Reshaping a minibinder against a Sphingomonas SnoaL-like protein

The target was a SnoaL-like domain-containing protein from Sphingomonas.

Target sequence: MRTDGYSPAALVHAFYKARQDRDPEALRSWLADDVCWNEPVVGDHMGCLRGADAVVDMLKRALAATDGTFSLRVASVVETQSHCAAVIEWSADKNGKTIQGQDMAVFGFKGGSIAEASFFASDITNDQAFRES

Starting binder sequence: MSEEEEDIVEALLLLFKLVFKFIQRHVKNPKKRLKAYKELKDALLEFIEIVKENEDDEDDFSKKTSKLIYRIFRIIRRIVKRR

Nothing was measured in a laboratory, and every structure and outcome below is a computed prediction.

The first trial changed the binder's glutamine 24 to lysine and leucine 34 to lysine, with the starting design as the reference. Gln24 had rested against the target's Met46, while Leu34 had no consistent partner. Predicted binding was essentially unchanged. Lys24 formed a hydrogen bond to the backbone of the target's Gly47 and Lys34 touched its Ile124, but neither replacement was kept.

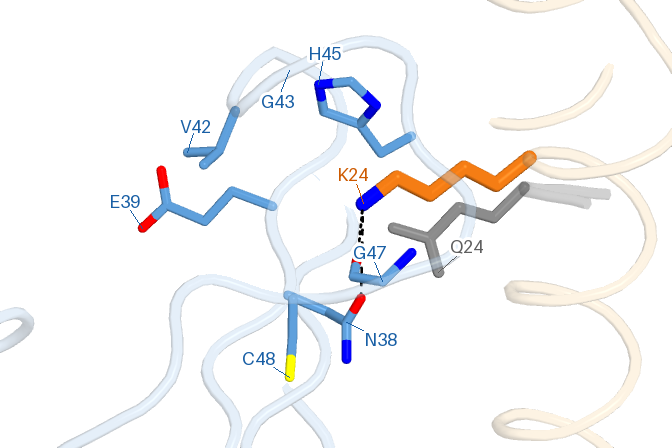
Glutamine 24 to lysine near the target's Glu39 and Gly47, with the old side chain gray, the new one orange and target residues blue. Each close-up shows one of several predicted models, with close polar atoms joined by dashes; some don't hold up in repeat predictions, and the text doesn't count them.

The second trial made the replacement of glutamine 24 to lysine alone, again at the contact with the target's Met46. It was predicted to be tolerated, without benefit. The same bond to Gly47 appeared, probably an even trade for the lost packing, and the reference stayed.

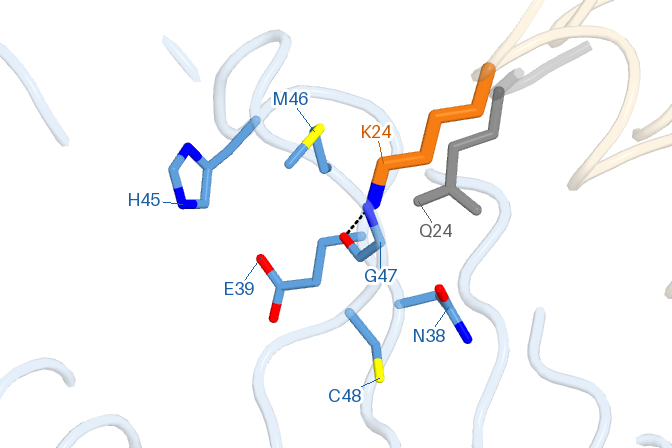
Glutamine 24 to lysine beside the target's Met46 and Gly47.

The third trial changed valine 9 to alanine and glutamate 10 to lysine in the binder's first helix. Both had touched the target's Thr80, and Glu10 had hydrogen-bonded to Thr80, Ser82 and His83. The calculation disfavored the pair and could not place the binder reliably. Lysine cannot accept hydrogen bonds as glutamate does, which may explain the setback, though the smaller alanine could also have contributed.

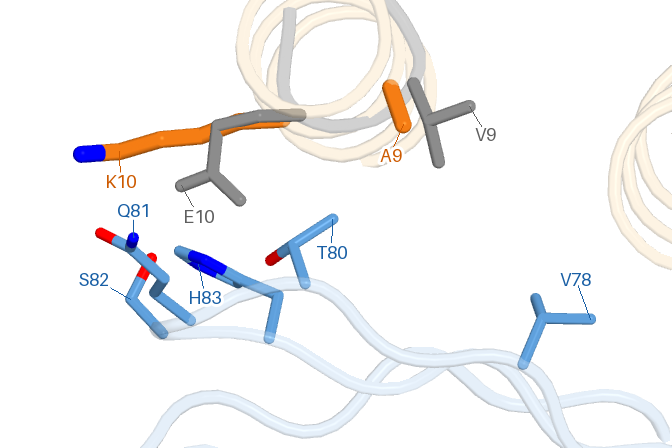
Valine 9 to alanine and glutamate 10 to lysine near the target's Thr80, Ser82 and His83.

The fourth trial, in the second helix, changed leucine 45 to isoleucine and lysine 52 to histidine. Leu45 had lain against the target's Met104, and Lys52 had touched and hydrogen-bonded to its Ser76. Predicted affinity decreased. Ile45 still met Met104, while His52 shifted to Val78 and the backbone of Val77. The binder's Ile48 lost contact with the target's Ala85, so the pair may have unsettled the helix against these strands.

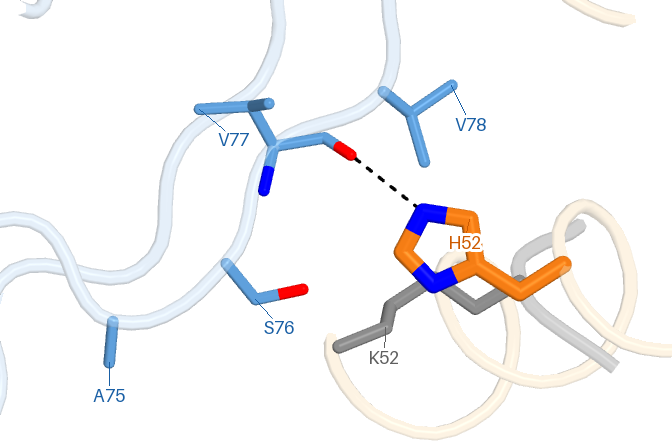
Lysine 52 to histidine beside the target's Ser76, Val77 and Val78.

The fifth trial changed lysine 17 to methionine and lysine 41 to tyrosine. Lys17 had made a hydrogen bond to the target's His83 and a salt bridge to Glu116, while Lys41 had lain across Met104, Phe120 and Ser122. Predicted binding was much stronger, and this design became the reference. Met17 settled against Val106, Glu116 and Ala117. Tyr41 kept the lysine's partners, added Asp103 and Ala121, and hydrogen-bonded to Gln102. Both sites include nonpolar surface that probably suits an uncharged side chain, but the gain could not be assigned to either replacement alone.

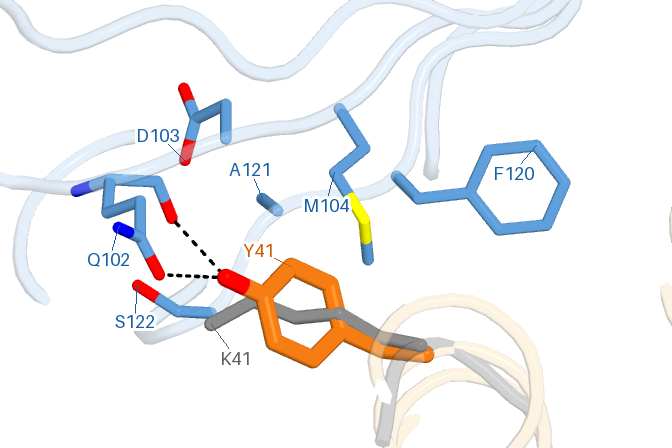
Lysine 41 to tyrosine among the target's Gln102, Met104, Phe120 and Ser122.

The sixth trial changed glutamate 10 to glutamine and isoleucine 48 to tryptophan. Glu10 had bonded to the target's loop around Ser82, and Ile48 had sat against Val78, Ala85, Val87 and Met104. The calculation showed no clear preference, so the reference stood. Gln10 preserved the hydrogen bonds, suggesting that the charge was dispensable. Trp48 covered more surface and bonded to Ser76, but the binder's Tyr41 lost its bonds to Gln102, perhaps cancelling any gain.

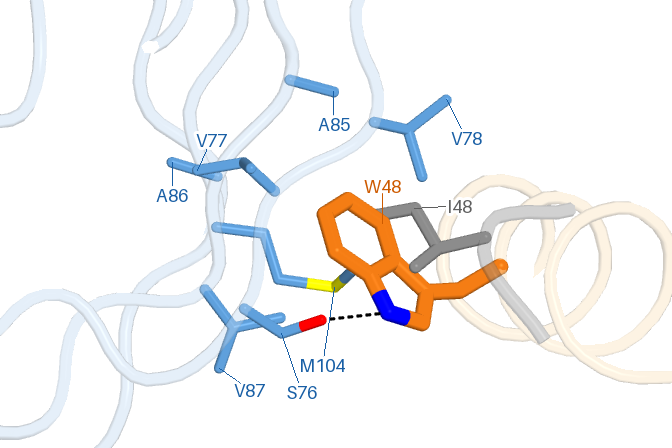
Isoleucine 48 to tryptophan over the target's Ser76, Val78, Ala85 and Met104.

The seventh trial changed methionine 17 to tyrosine, where the binder had touched the target's Val106, Glu116 and Ala117. This was predicted to be very damaging. Tyr17 hydrogen-bonded to Glu116 but left the other two partners, and the binder's Glu10 lost its bond to Thr80. The rigid ring probably could not fit where flexible methionine had.

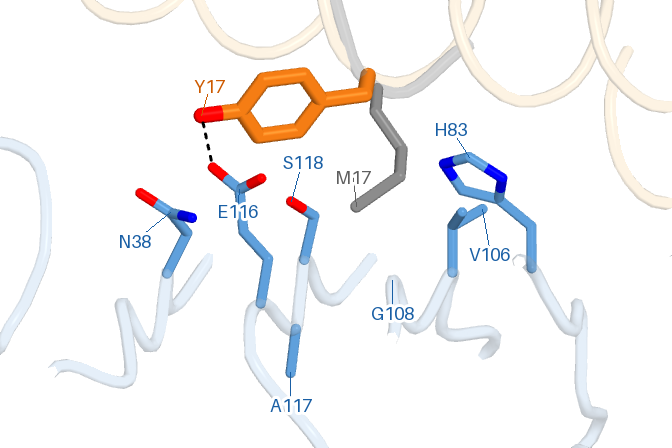
Methionine 17 to tyrosine near the target's Val106, Glu116 and Ala117.

The eighth trial changed valine 51 to glycine, at a contact with the target's Val78. Predicted affinity fell sharply. Gly51 hardly reached Val78, and the binder's Tyr41 lost its bond to the backbone of Gln102. Glycine removes the side chain and tends to loosen helices, and either effect could have been responsible.

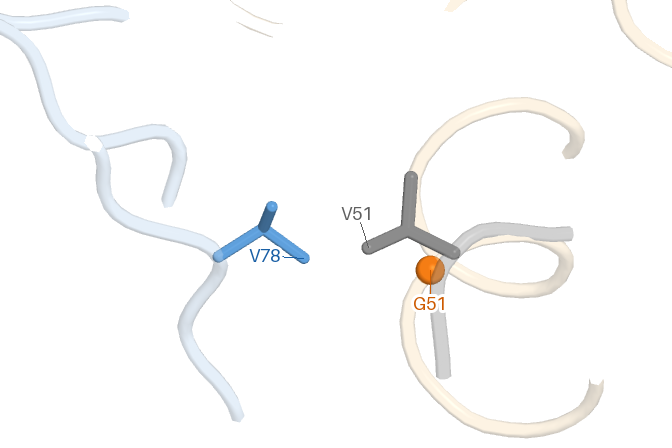
Valine 51 to glycine opposite the target's Val78.

The ninth trial changed phenylalanine 20 to histidine. Phe20 had nestled among the target's Asn38, Glu39, Pro40, Ser118 and Phe120. The calculation favored this replacement, which joined Met17 and Tyr41 in the new reference. His20 retained those neighbors and hydrogen-bonded to the backbone of Phe119, while the binder's Arg33 gained a bond to the backbone of Val41. A ring with polar nitrogens probably suited this partly polar site better than a purely hydrocarbon one.

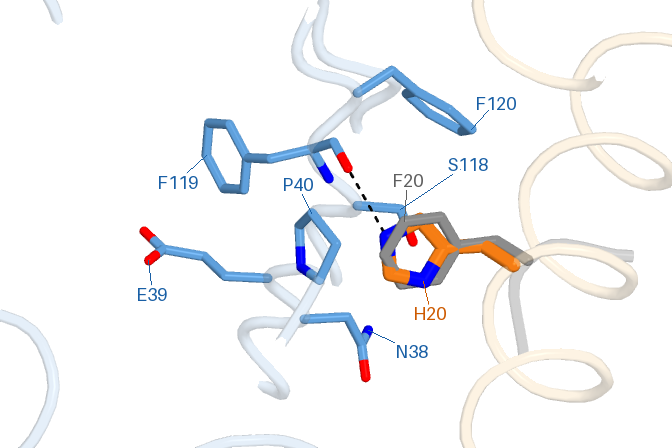
Phenylalanine 20 to histidine among the target's Asn38, Pro40, Phe119 and Phe120.

The tenth trial returned to glutamine 24 to lysine, in a reference where Gln24 bonded to the backbone of the target's Met46. Predicted affinity held level. Lys24 bonded to the backbones of Glu39 and Gly47 and touched Val41 and Met46. This loop region seemed to accommodate either side chain, and glutamine stayed.

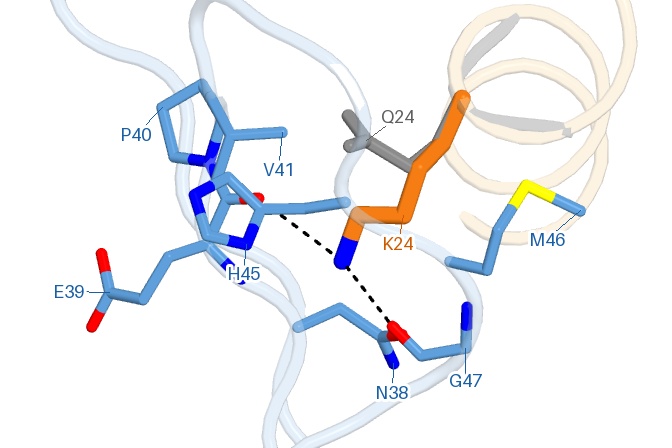
Glutamine 24 to lysine near the target's Glu39, Val41, Met46 and Gly47.

The eleventh trial changed leucine 13 to lysine and tyrosine 37 to arginine. Leu13 had touched the target's His83 and Val106, and Tyr37 its Pro40 and Ile124. The pair was expected to hurt badly, and no dependable bound arrangement emerged. Placing charges against two largely nonpolar patches was a plausible cause, though their separate effects were unknown.

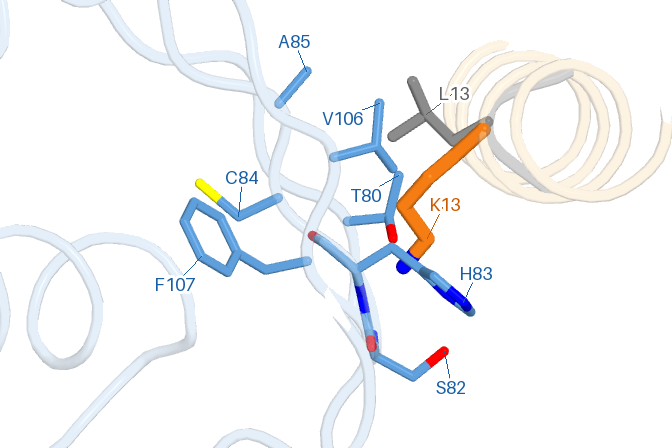
Leucine 13 to lysine near the target's His83 and Val106, with the variant superimposed on the reference's pose.

The twelfth trial changed leucine 13 to tyrosine, at the same contact with the target's His83 and Val106. Predicted binding was far weaker. Tyr13 touched more residues and bonded to the backbones of Val78 and Ala85, but the binder's Glu6 lost its hold on Thr80 and Gln81, and Glu10 no longer lay against His83. The larger ring probably pushed the start of the helix away from that loop.

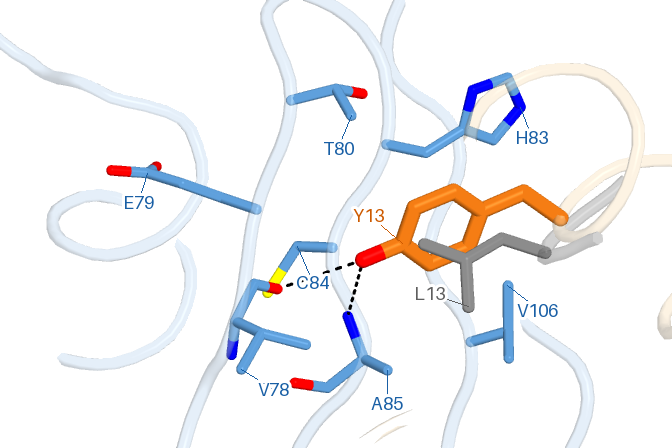
Leucine 13 to tyrosine among the target's Val78, His83, Ala85 and Val106.

The thirteenth trial changed tyrosine 37 to leucine, where the ring had spanned the target's Pro40 and Ile124. The calculation disfavored it. Leu37 reached only Ile124, and the binder's His20 lost contact with Glu39 and Pro40. Tyrosine's reach apparently both covered the proline and helped keep the histidine seated.

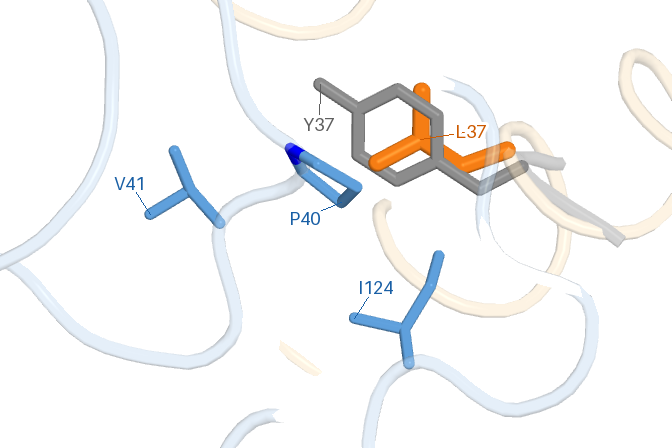
Tyrosine 37 to leucine between the target's Pro40 and Ile124.

The fourteenth trial changed valine 9 to threonine, next to the target's Thr80. It was expected neither to help nor to hurt. Thr9 kept the contact, probably because the two side chains have nearly the same shape, and the reference was retained.

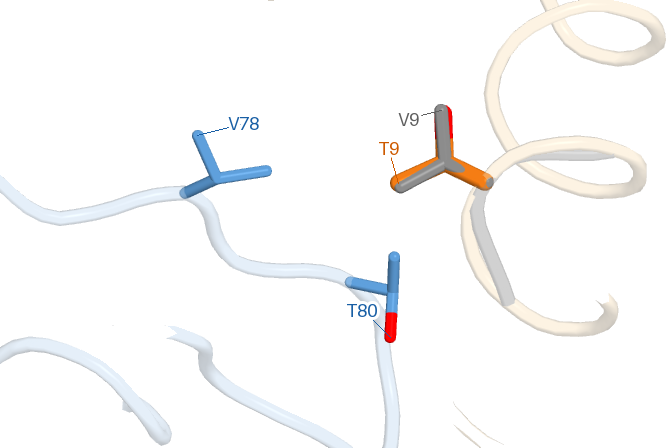
Valine 9 to threonine beside the target's Thr80.

The fifteenth trial changed valine 51 to alanine, again facing the target's Val78. The replacement was predicted to be tolerated but was not adopted. Ala51 still touched Val78, although the binder's Lys52 lost its bond to Val77. Given the earlier glycine result, a methyl group seemed enough to preserve the contact, the helix or both.

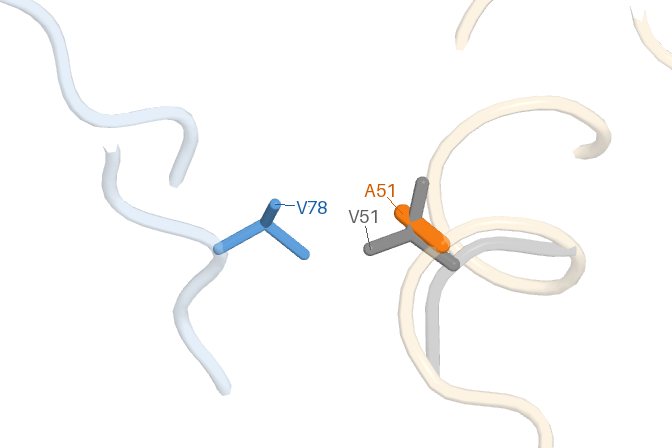
Valine 51 to alanine opposite the target's Val78.

The sixteenth trial changed valine 9 to leucine and lysine 52 to methionine. Val9 had touched the target's Thr80, while Lys52 had lain against Val78 and bonded to the backbone of Val77. Predicted binding stayed about the same, as did the reference. Both new side chains only grazed the target, while the binder's Glu10 gained backbone bonds to Gln81 and Ser82. Either the original contacts mattered little or these bonds compensated.

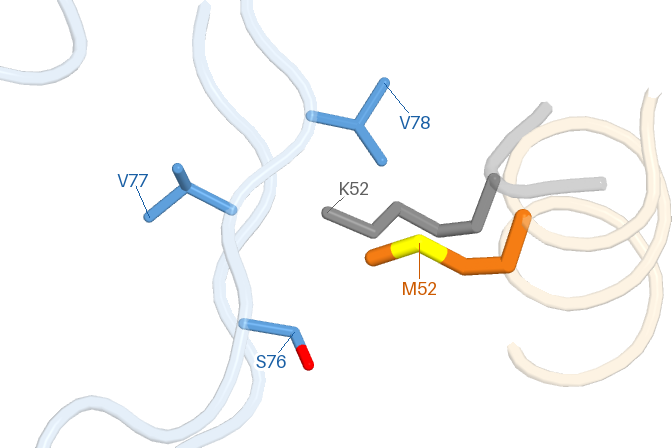
Lysine 52 to methionine near the target's Ser76, Val77 and Val78.

The best design overall came from the ninth trial and carried lysine 17 to methionine, phenylalanine 20 to histidine and lysine 41 to tyrosine. Its interface was modelled with confidence, and its predicted binding was much stronger than that of the starting design.

Final binder sequence: MSEEEEDIVEALLLLFMLVHKFIQRHVKNPKKRLKAYKELYDALLEFIEIVKENEDDEDDFSKKTSKLIYRIFRIIRRIVKRR

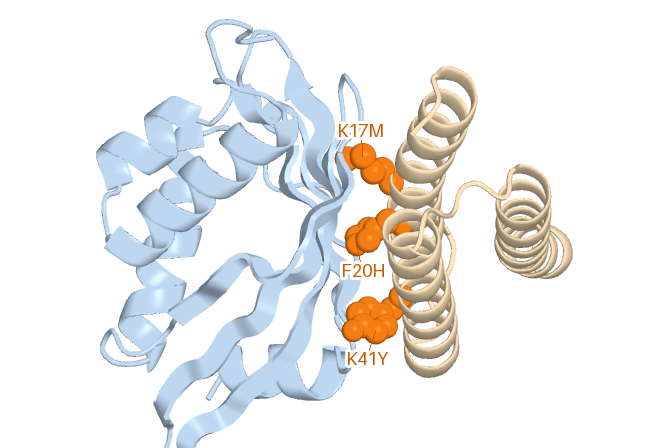
The final complex, with the target pale blue, the binder pale orange and the side chains that differ from the start as orange spheres.

Against this target, the predictions favor two helices presenting uncharged side chains to the strands around Val106, Met104 and Phe120. On the binder, that means the pairing of flexible Met17 with aromatic Tyr41, supported by Leu13 and by Leu40, Leu44, Leu45 and Ile48. They also favor histidine at position 20, bonding to the backbone of the target's Phe119, and tyrosine at 37, spanning its Pro40 and Ile124. Glutamate or glutamine at binder position 10 can engage the target's Thr80, Ser82 and His83, and valine or alanine at 51 can meet its Val78. Positions 9 and 24 appear more forgiving.

The predictions argue against tyrosine at binder positions 13 or 17, leucine at 37 and glycine at 51. They also disfavor three pairs: Lys13 with Arg37, Ala9 with Lys10, and Ile45 with His52. Above all, they favor new hydrogen bonds that leave the neighboring packing intact.